Refining an antibody Fv against a bacterial rhodanese domain-containing protein

The target is a bacterial rhodanese domain-containing protein, or possibly one domain of it: MYEITPAEAKARLEAGEAKLIDVRERVEWETARIEGSELVPMGDLRQELQRLEALAEESLLVIVCHHGVRSLRVVNWLRSQGVDNCVSMAGGIERWSTQVDAAVPRY

The starting antibody Fv has these heavy-chain and light-chain sequences: VH: EVQLQESGPGLVKPGGSLSLSCAASGFTNDLTIFSWVRQTPERGLEWVAYIFIFFDETYAPSTVKGRFTVSRDNAKNTLYLQMNSLTSEDTAVYYCAALDFEPESGFRYWGQGTLVTVSS VL: DIQMTQSPASLSASVGDRVTITCRASENVDGVLAWYQQKPGKSPKLLVYNAFELHEGVPSRFSGSGSGTDFSLTISSLQPEDFATYYCQHYGDNPATFGSGTKLEIK

Modelled complex:
Amino acid sequence: MYEITPAEAKARLEAGEAKLIDVRERVEWETARIEGSELVPMGDLRQELQRLEALAEESLLVIVCHHGVRSLRVVNWLRSQGVDNCVSMAGGIERWSTQVDAAVPRY
Amino acid sequence: EVQLQESGPGLVKPGGSLSLSCAASGFTNDLTIFSWVRQTPERGLEWVAYIFIFFDETYAPSTVKGRFTVSRDNAKNTLYLQMNSLTSEDTAVYYCAALDFEPESGFRYWGQGTLVTVSS
Amino acid sequence: DIQMTQSPASLSASVGDRVTITCRASENVDGVLAWYQQKPGKSPKLLVYNAFELHEGVPSRFSGSGSGTDFSLTISSLQPEDFATYYCQHYGDNPATFGSGTKLEIK
């Protein structure tokens, strides 16, 4: 499975079974973000690959962006590089805000 | 200024092959998806291939899988669409189009289009 | 594959009219939906992305709306330059697909 729903992602994060990686740009992060997520802009992913691989050995990486477009591309790429323990959060932060936590602003 | 320019028109016989090119200029980063989209009056717009430059990821949908391949020449900022085993159903105007993530949008940039005719 | 069903296939309207064109996806596209305008002999032009966000330079009489599977493009007061063919498209997953188009004609 390449995707996970926001509700399932929340459950995994609350259980300590996953880490949330936000691949948006910093200006988007400063506008709205999910508490506890780590910002790794998509353009930095090549230099962060070894670290993300190590994190994926310990936890499911949930990759998130605004609507799920960027994050799905990132999961495809991570898996092509041998990092298999990753999924994209379907609908991104937009769906998270509307379905999971209305305190996260929409923009 | 961002620009996309397809190669000139092509005429090919059924069963033949043709390579289209798209010269891309003015892009300031490699977080860009380039796509080939074709159009006919009967079927409208149909997405037929893409490449995401940053990850060197390519895709072609099942309608053209195995026959169409997208590639790029990094040195020339040029994208190619290789089309094989062509039939009259492949006659269309072919556009090069691009989407970037600064911030995310739909396909913001389009070339002028080039006509491919597959005919005896 | 996600199918995009666009309606009507054509419509006639007068300058000043309010026009609404609809687009239905065969499954939830998470708002990753764009609208394009195309005039004869020209390339498509992006109008709206992410269902409701106006692309730079697009007049404010254009608006997008909808969620889930049902989306609309509205032109609040039709201008002479708005007579064209309009396409919707989802672009969040592979393959990205276009609607069949709506031709908007004068009168």

The site is largely helical. One stretch of the target supplies Met42, Gly43 and Arg46, and another runs from Val69 to Trp77, mixing hydrophobic side chains with the positive charges of Arg70 and Arg73. Glu3, His67, Gly91 and Arg95 also lie at the site. Numbering is sequential along each chain, and antibody residues are marked heavy-chain or light-chain.

At the start, heavy-chain Leu31, Phe52, Phe54, Phe55 and Phe101 pack against the helices, while heavy-chain Glu57 and Glu104 form salt bridges with target Arg73 and Arg70, respectively. Light-chain Val32 rests on target His67 and Val69, light-chain Asp30 pairs with target Arg95, and light-chain Asp93 sits near the like charge of target Glu3.

All structures and outcomes here are computed predictions, and none has been confirmed by experiment. Each candidate adds a mutation to the best design so far and is compared with it.

1. Heavy-chain F55L puts a smaller hydrophobic side chain in CDR-H2, where the phenylalanine lies against target Met42, Arg73, Val74 and Trp77. The mutation is predicted to weaken binding and is dropped. Leucine still reaches Arg73 and Trp77 but loses Met42 and Val74, and neighboring contacts shift. The broad ring probably spans this patch in a way that leucine cannot.

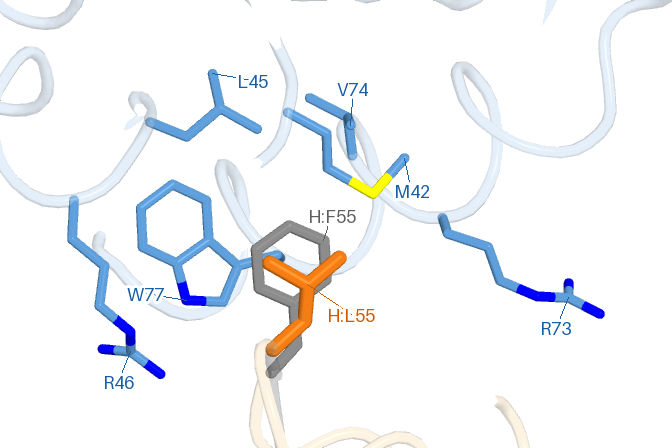
Heavy-chain F55L, with the old side chain in gray, the new one in orange and target residues, including Met42, Arg73, Val74 and Trp77, in blue. Here and below, any dashes link polar atoms that lie close in one sampled model; only those that persist from model to model count as bonds in the text.

2. Heavy-chain I53E introduces a negative charge at a CDR-H2 position that has no consistent contact with the target. Predicted binding is essentially unchanged, so isoleucine stays. The glutamate only grazes target Arg46, although heavy-chain Asp56 gains a salt bridge with that arginine and heavy-chain Ile33 and Phe101 settle against target Arg73. Extra contacts in a model do not necessarily add up to a better design.

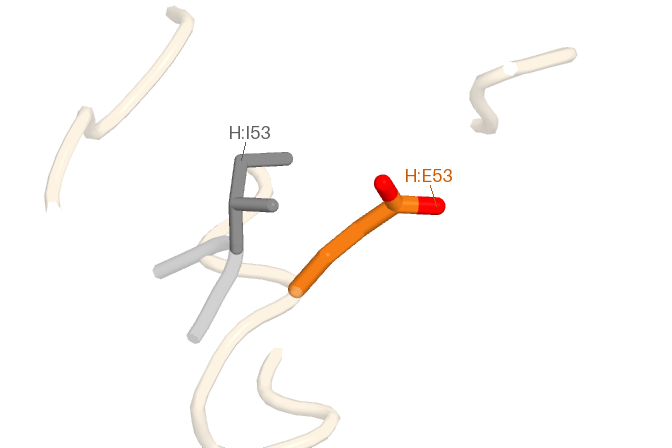
Heavy-chain I53E, with no target residue near enough to be drawn.

3. Heavy-chain F101A removes a CDR-H3 ring that touches target Met42, Val69 and Arg70. The candidate is predicted to bind about as well as the starting design and is not adopted. Alanine merely brushes Met42 and Arg70, and heavy-chain Phe55 also loses its contact with Met42. Despite its several partners, the ring appears to contribute little on balance.

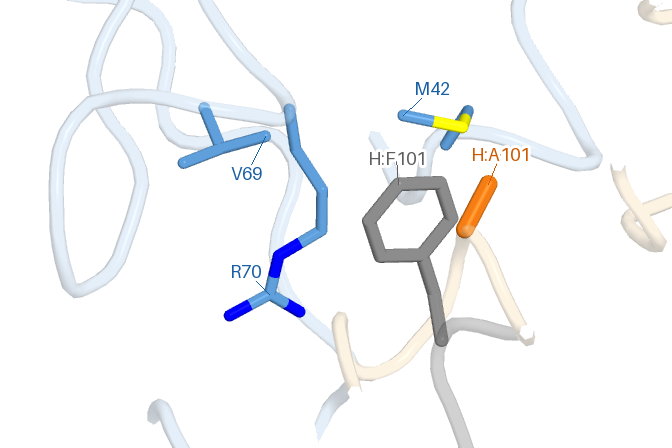
Heavy-chain F101A beside target Met42, Val69 and Arg70.

4. Heavy-chain F54E places an acid in CDR-H2, where the phenylalanine packs against target Gly43 and Arg46 and makes a backbone hydrogen bond with the latter. This change is predicted to weaken binding, and the starting design remains the best so far. Glutamate keeps the hydrogen bond and forms a salt bridge with Arg46, but the packing is gone. A charged group gives up favorable interactions with water on entering an interface, and the salt bridge may not repay both that cost and the lost packing.

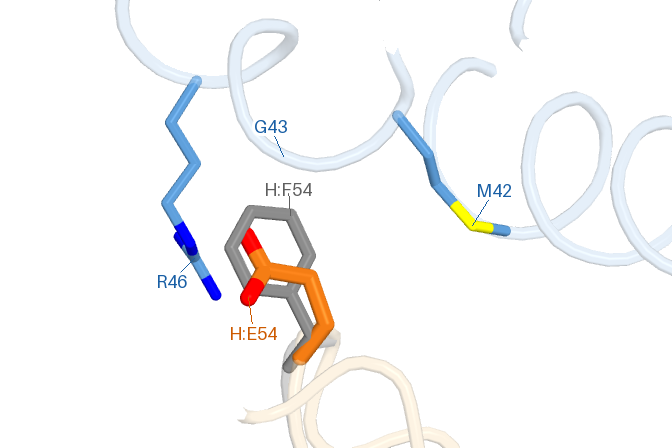
Heavy-chain F54E with target Met42, Gly43 and Arg46.

5. Light-chain G92K adds a long, positive side chain to CDR-L3, where glycine only skims target Val69, Leu72 and Arg73. The mutation is predicted to strengthen binding and is carried forward. Lysine forms a salt bridge with target Glu3 and a backbone hydrogen bond with Arg73. Light-chain Tyr91 gains contact with Val69, while heavy-chain Phe55 lets go of Arg73 and light-chain Val32 of target His67. The likely benefit is charge complementarity, since Glu3 gains a positive partner in a region where the light chain otherwise offers it aspartates.

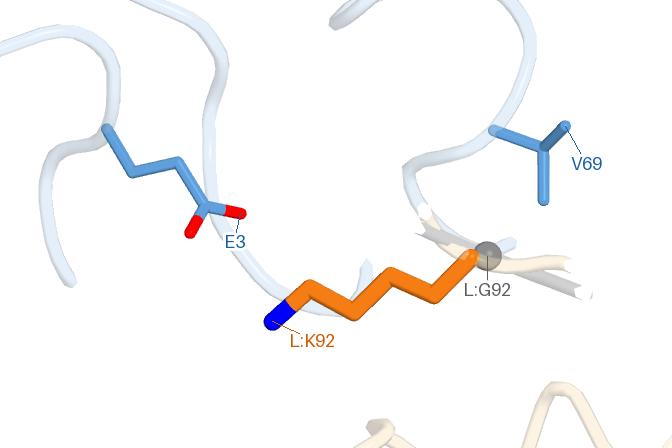
Light-chain G92K with target Glu3 and Val69.

6. Light-chain V32L lengthens a CDR-L1 side chain that now rests on target Val69. It is predicted to weaken binding sharply, so valine is retained. The candidate cannot be placed reliably on the target, which leaves no new contacts to interpret. One possibility is that the space beside Val69 is too tight for the extra carbon and different branching of leucine.

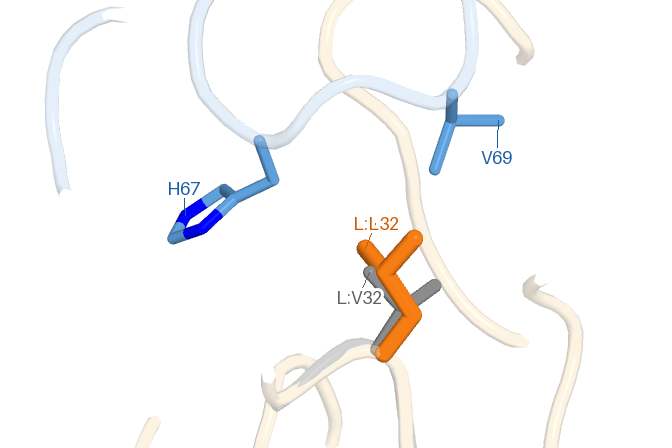
Light-chain V32L laid onto the earlier design's pose, with target His67 and Val69.

7. Heavy-chain L31W brings a bulky indole into CDR-H1 in place of a leucine that touches target Met42 and Gly43. Binding is predicted to weaken, and the mutation is set aside. Tryptophan holds on to Met42 but no longer meets Gly43. Its large, rigid ring may follow this surface less well than leucine does.

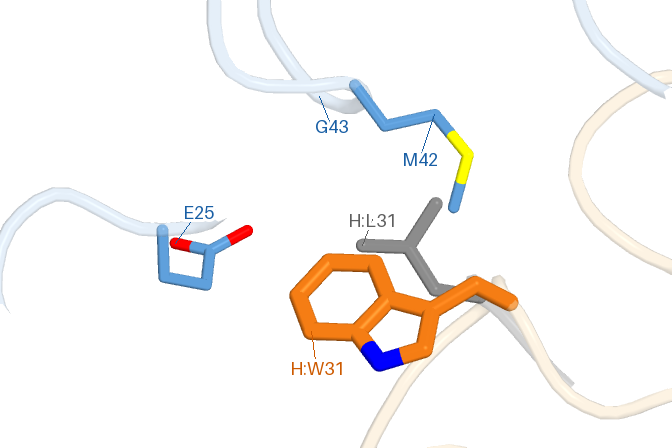
Heavy-chain L31W near target Glu25, Met42 and Gly43.

8. Heavy-chain F54R substitutes a positive side chain for the ring lying against target Gly43 and Arg46. The mutation is predicted to weaken binding greatly and is discarded. No dependable arrangement of the complex emerges, so the cause is uncertain. Repulsion from Arg46 is plausible, and the earlier glutamate result suggests that this position takes poorly to charge of either sign.

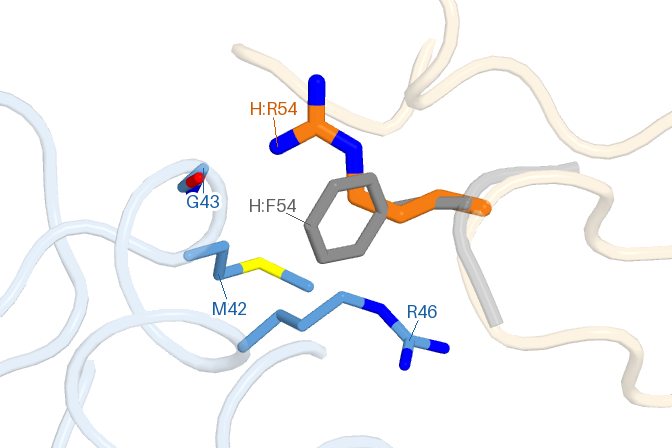
Heavy-chain F54R with target Met42, Gly43 and Arg46.

9. Heavy-chain F52R makes the same exchange at another CDR-H2 position, where the ring contacts target Met42 and Arg73. Here too, binding is predicted to weaken severely, and the best design so far still carries only light-chain G92K. The modelled complex is too uncertain to show what the arginine does. It would presumably bring a positive charge up to Arg73 while depriving Met42 of a nonpolar neighbor.

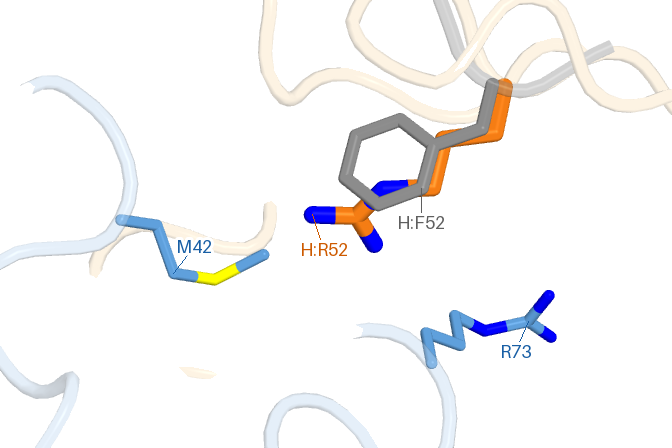
Heavy-chain F52R beside target Met42 and Arg73.

10. Heavy-chain F54L trades the ring on target Gly43 and Arg46 for a smaller, branched hydrocarbon. This is predicted to strengthen binding, and it joins light-chain G92K in the best design so far. Leucine packs against target Met42 and Gly43 and preserves the backbone hydrogen bond with Arg46. Elsewhere, light-chain Lys92 reaches target Leu72, while heavy-chain Leu31 loses Gly43 and heavy-chain Phe101 loses Met42. Because glycine has no side chain, a partner can come close to the helix here, and a compact, uncharged residue seems to fit well.

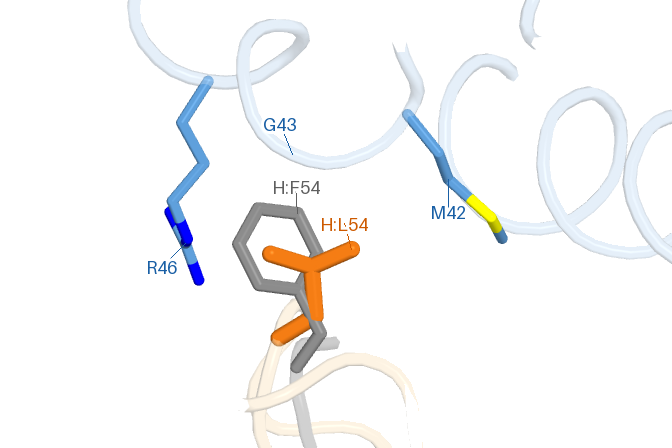
Heavy-chain F54L with target Met42, Gly43 and Arg46.

11. Heavy-chain F55D puts a short acid where phenylalanine now covers target Met42, Val74 and Trp77 and makes a backbone hydrogen bond with Arg46. The mutation is predicted to weaken binding by a wide margin and is not kept. Aspartate retains only the Trp77 contact, and heavy-chain Leu54 shifts from target Gly43 to Leu45 and Trp77. Together with the milder loss from leucine at position 55, this suggests that the patch needs both size and nonpolar character.

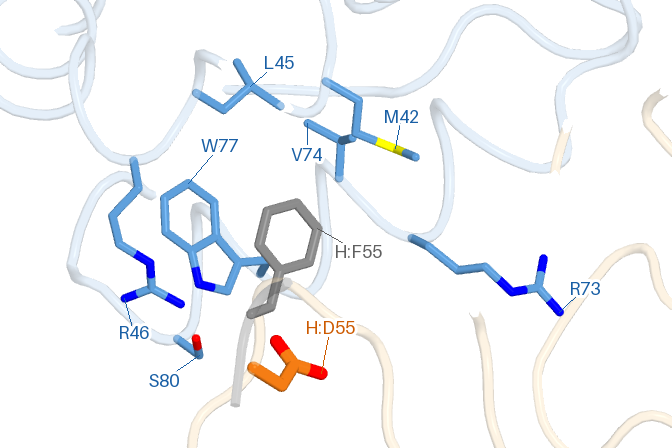
Heavy-chain F55D among target residues including Met42, Arg46, Val74 and Trp77.

12. Heavy-chain F101K replaces the CDR-H3 ring, now resting on target Val69 and Arg70, with a flexible positive side chain. Binding is predicted to weaken substantially, so phenylalanine stays. Lysine makes a backbone hydrogen bond with Arg70 but loses the packing, and heavy-chain Glu102 ends up near the like charge of target Glu28. Since alanine was tolerated here earlier, a positive charge beside Arg70 is a likelier cause than the missing ring.

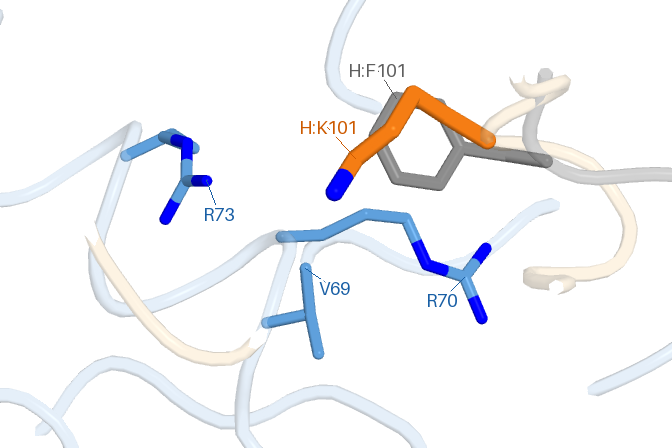
Heavy-chain F101K with target Val69, Arg70 and Arg73.

13. Heavy-chain L54H sets a small polar ring where leucine touches target Met42 and Gly43 and has a backbone hydrogen bond with Arg46. Predicted binding holds about level, and leucine remains in place. Histidine gives up Met42 but keeps the other two interactions and adds a hydrogen bond to the backbone of Gly43. The polar contact may offset the lost packing. As histidine is mostly neutral at physiological pH, the result fits a preference for modest size and no charge.

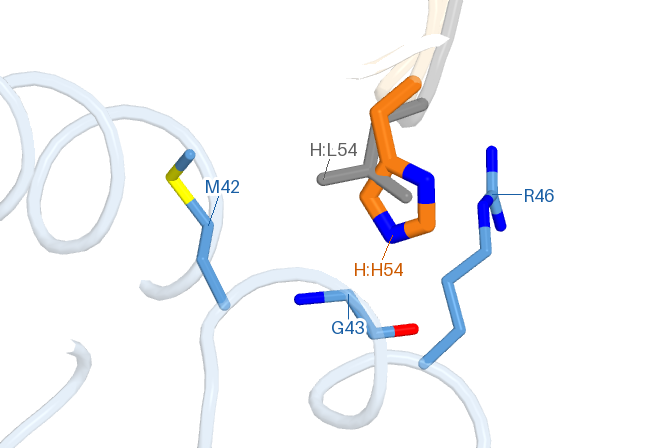
Heavy-chain L54H beside target Met42, Gly43 and Arg46.

14. Light-chain N94I swaps a CDR-L3 amide in only glancing contact with target Arg73 for a hydrophobic side chain. The mutation is predicted to strengthen binding and is kept alongside light-chain G92K and heavy-chain F54L. Isoleucine packs against Arg73, and heavy-chain Glu57 recovers the salt bridge with Arg73 and the hydrogen bond with target Asn76 that it had at the start. Light-chain Tyr91 and Lys92 lose some contacts, and heavy-chain Glu102 approaches the like charge of target Glu25. Arginine has a nonpolar stem, so isoleucine may help by supporting the side chain while an acid engages its charged tip.

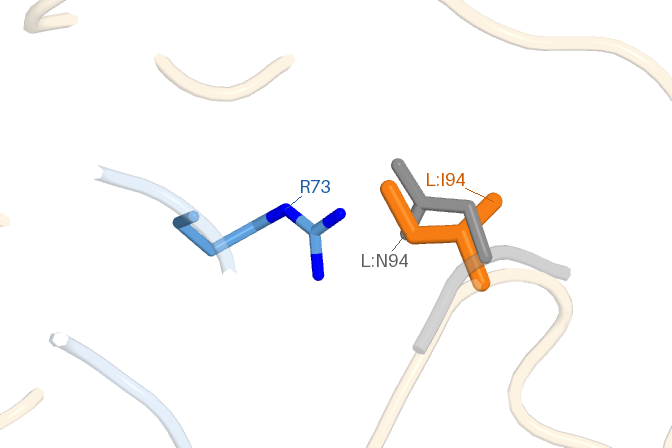
Light-chain N94I with target Arg73.

15. Light-chain D93R reverses the charge of a CDR-L3 residue that by now lies against target Leu72 and forms a salt bridge with Arg73. The reversal is predicted to weaken binding and is left out. Arginine hardly reaches Leu72, the salt bridge disappears, and heavy-chain Glu57 loses its hydrogen bond with target Asn76. New contacts from light-chain Asn50 to target His67 and from light-chain Tyr91 to target Val69 apparently cannot make up for the lost charge pairing.

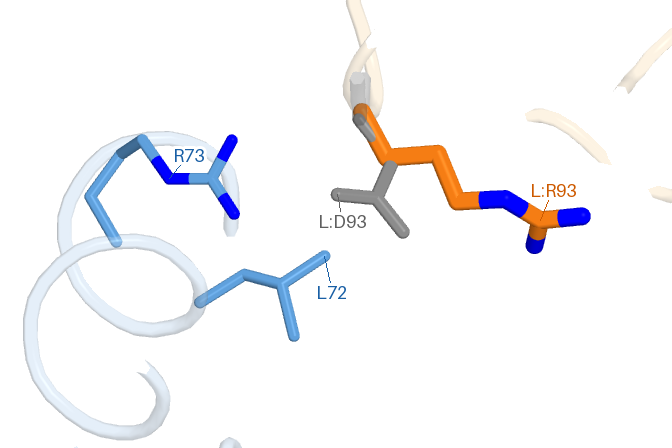
Light-chain D93R near target Leu72 and Arg73.

16. Light-chain G31V adds a branched side chain in CDR-L1, where glycine makes no lasting contact with the target. There is no appreciable change in predicted binding, and glycine is retained. Valine does pack against target His67, and the contacts alone do not explain why this brings no gain.

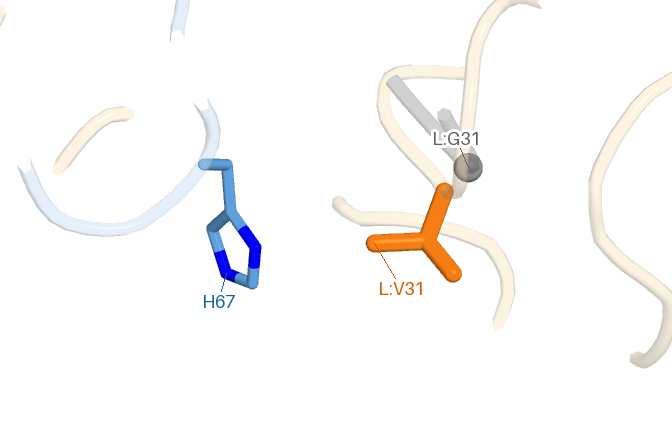
Light-chain G31V beside target His67.

17. Heavy-chain F52L puts an aliphatic side chain in place of the ring that touches target Met42 and Arg73. The candidate is expected to bind much like the best design so far, which stays as it is. Leucine keeps Arg73 but loses Met42, while light-chain Asn50 gains contact with target His67. Set against the arginine result at this position, this suggests that nonpolar character matters more here than an aromatic ring.

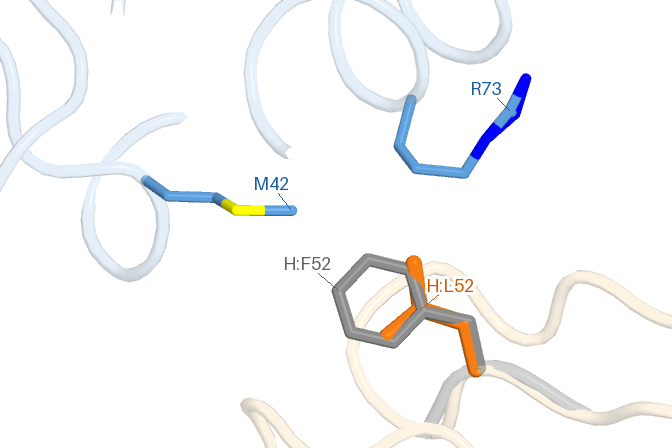
Heavy-chain F52L with target Met42 and Arg73.

The best design overall combines heavy-chain F54L with light-chain G92K/N94I. It is predicted to bind far more strongly than the starting design, and its interface is modelled with confidence.

Its sequences are: VH: EVQLQESGPGLVKPGGSLSLSCAASGFTNDLTIFSWVRQTPERGLEWVAYIFILFDETYAPSTVKGRFTVSRDNAKNTLYLQMNSLTSEDTAVYYCAALDFEPESGFRYWGQGTLVTVSS VL: DIQMTQSPASLSASVGDRVTITCRASENVDGVLAWYQQKPGKSPKLLVYNAFELHEGVPSRFSGSGSGTDFSLTISSLQPEDFATYYCQHYKDIPATFGSGTKLEIK

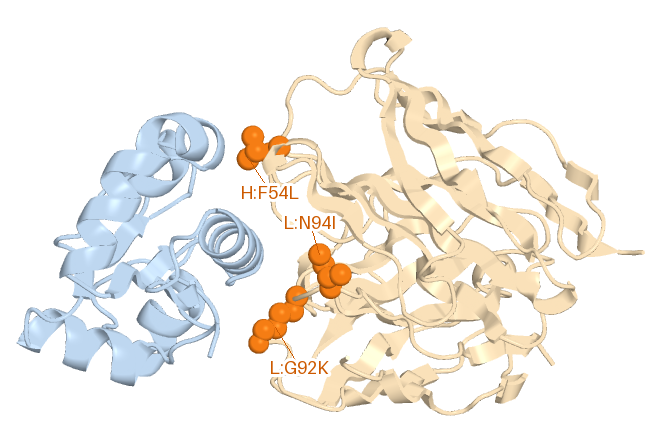
The whole final complex, with the target in pale blue, the antibody in pale orange and the side chains that differ from the start as orange spheres.

For this target, the predictions favor an uncharged, mostly hydrophobic CDR-H2 surface over target Met42, Gly43, Val74 and Trp77, with each side chain sized to its place. Heavy-chain position 55 does best with the large ring of phenylalanine, position 54 with a smaller residue such as leucine or histidine, and position 52 with either phenylalanine or leucine.

Around that patch, they favor complementary charges: light-chain Lys92 for target Glu3, and light-chain Asp93 for target Arg73, with light-chain Ile94 packed against the same arginine. Heavy-chain Glu57, heavy-chain Glu104 and light-chain Asp30 also pair with target Arg73, Arg70 and Arg95, respectively, although no candidate tests their contributions.

The predictions disfavor positive charge near the target's arginines, at heavy-chain positions 52, 54 and 101 and light-chain position 93. They also disfavor acids in place of the packing residues at heavy-chain positions 54 and 55, even when a salt bridge forms, and extra bulk at heavy-chain Leu31 or light-chain Val32.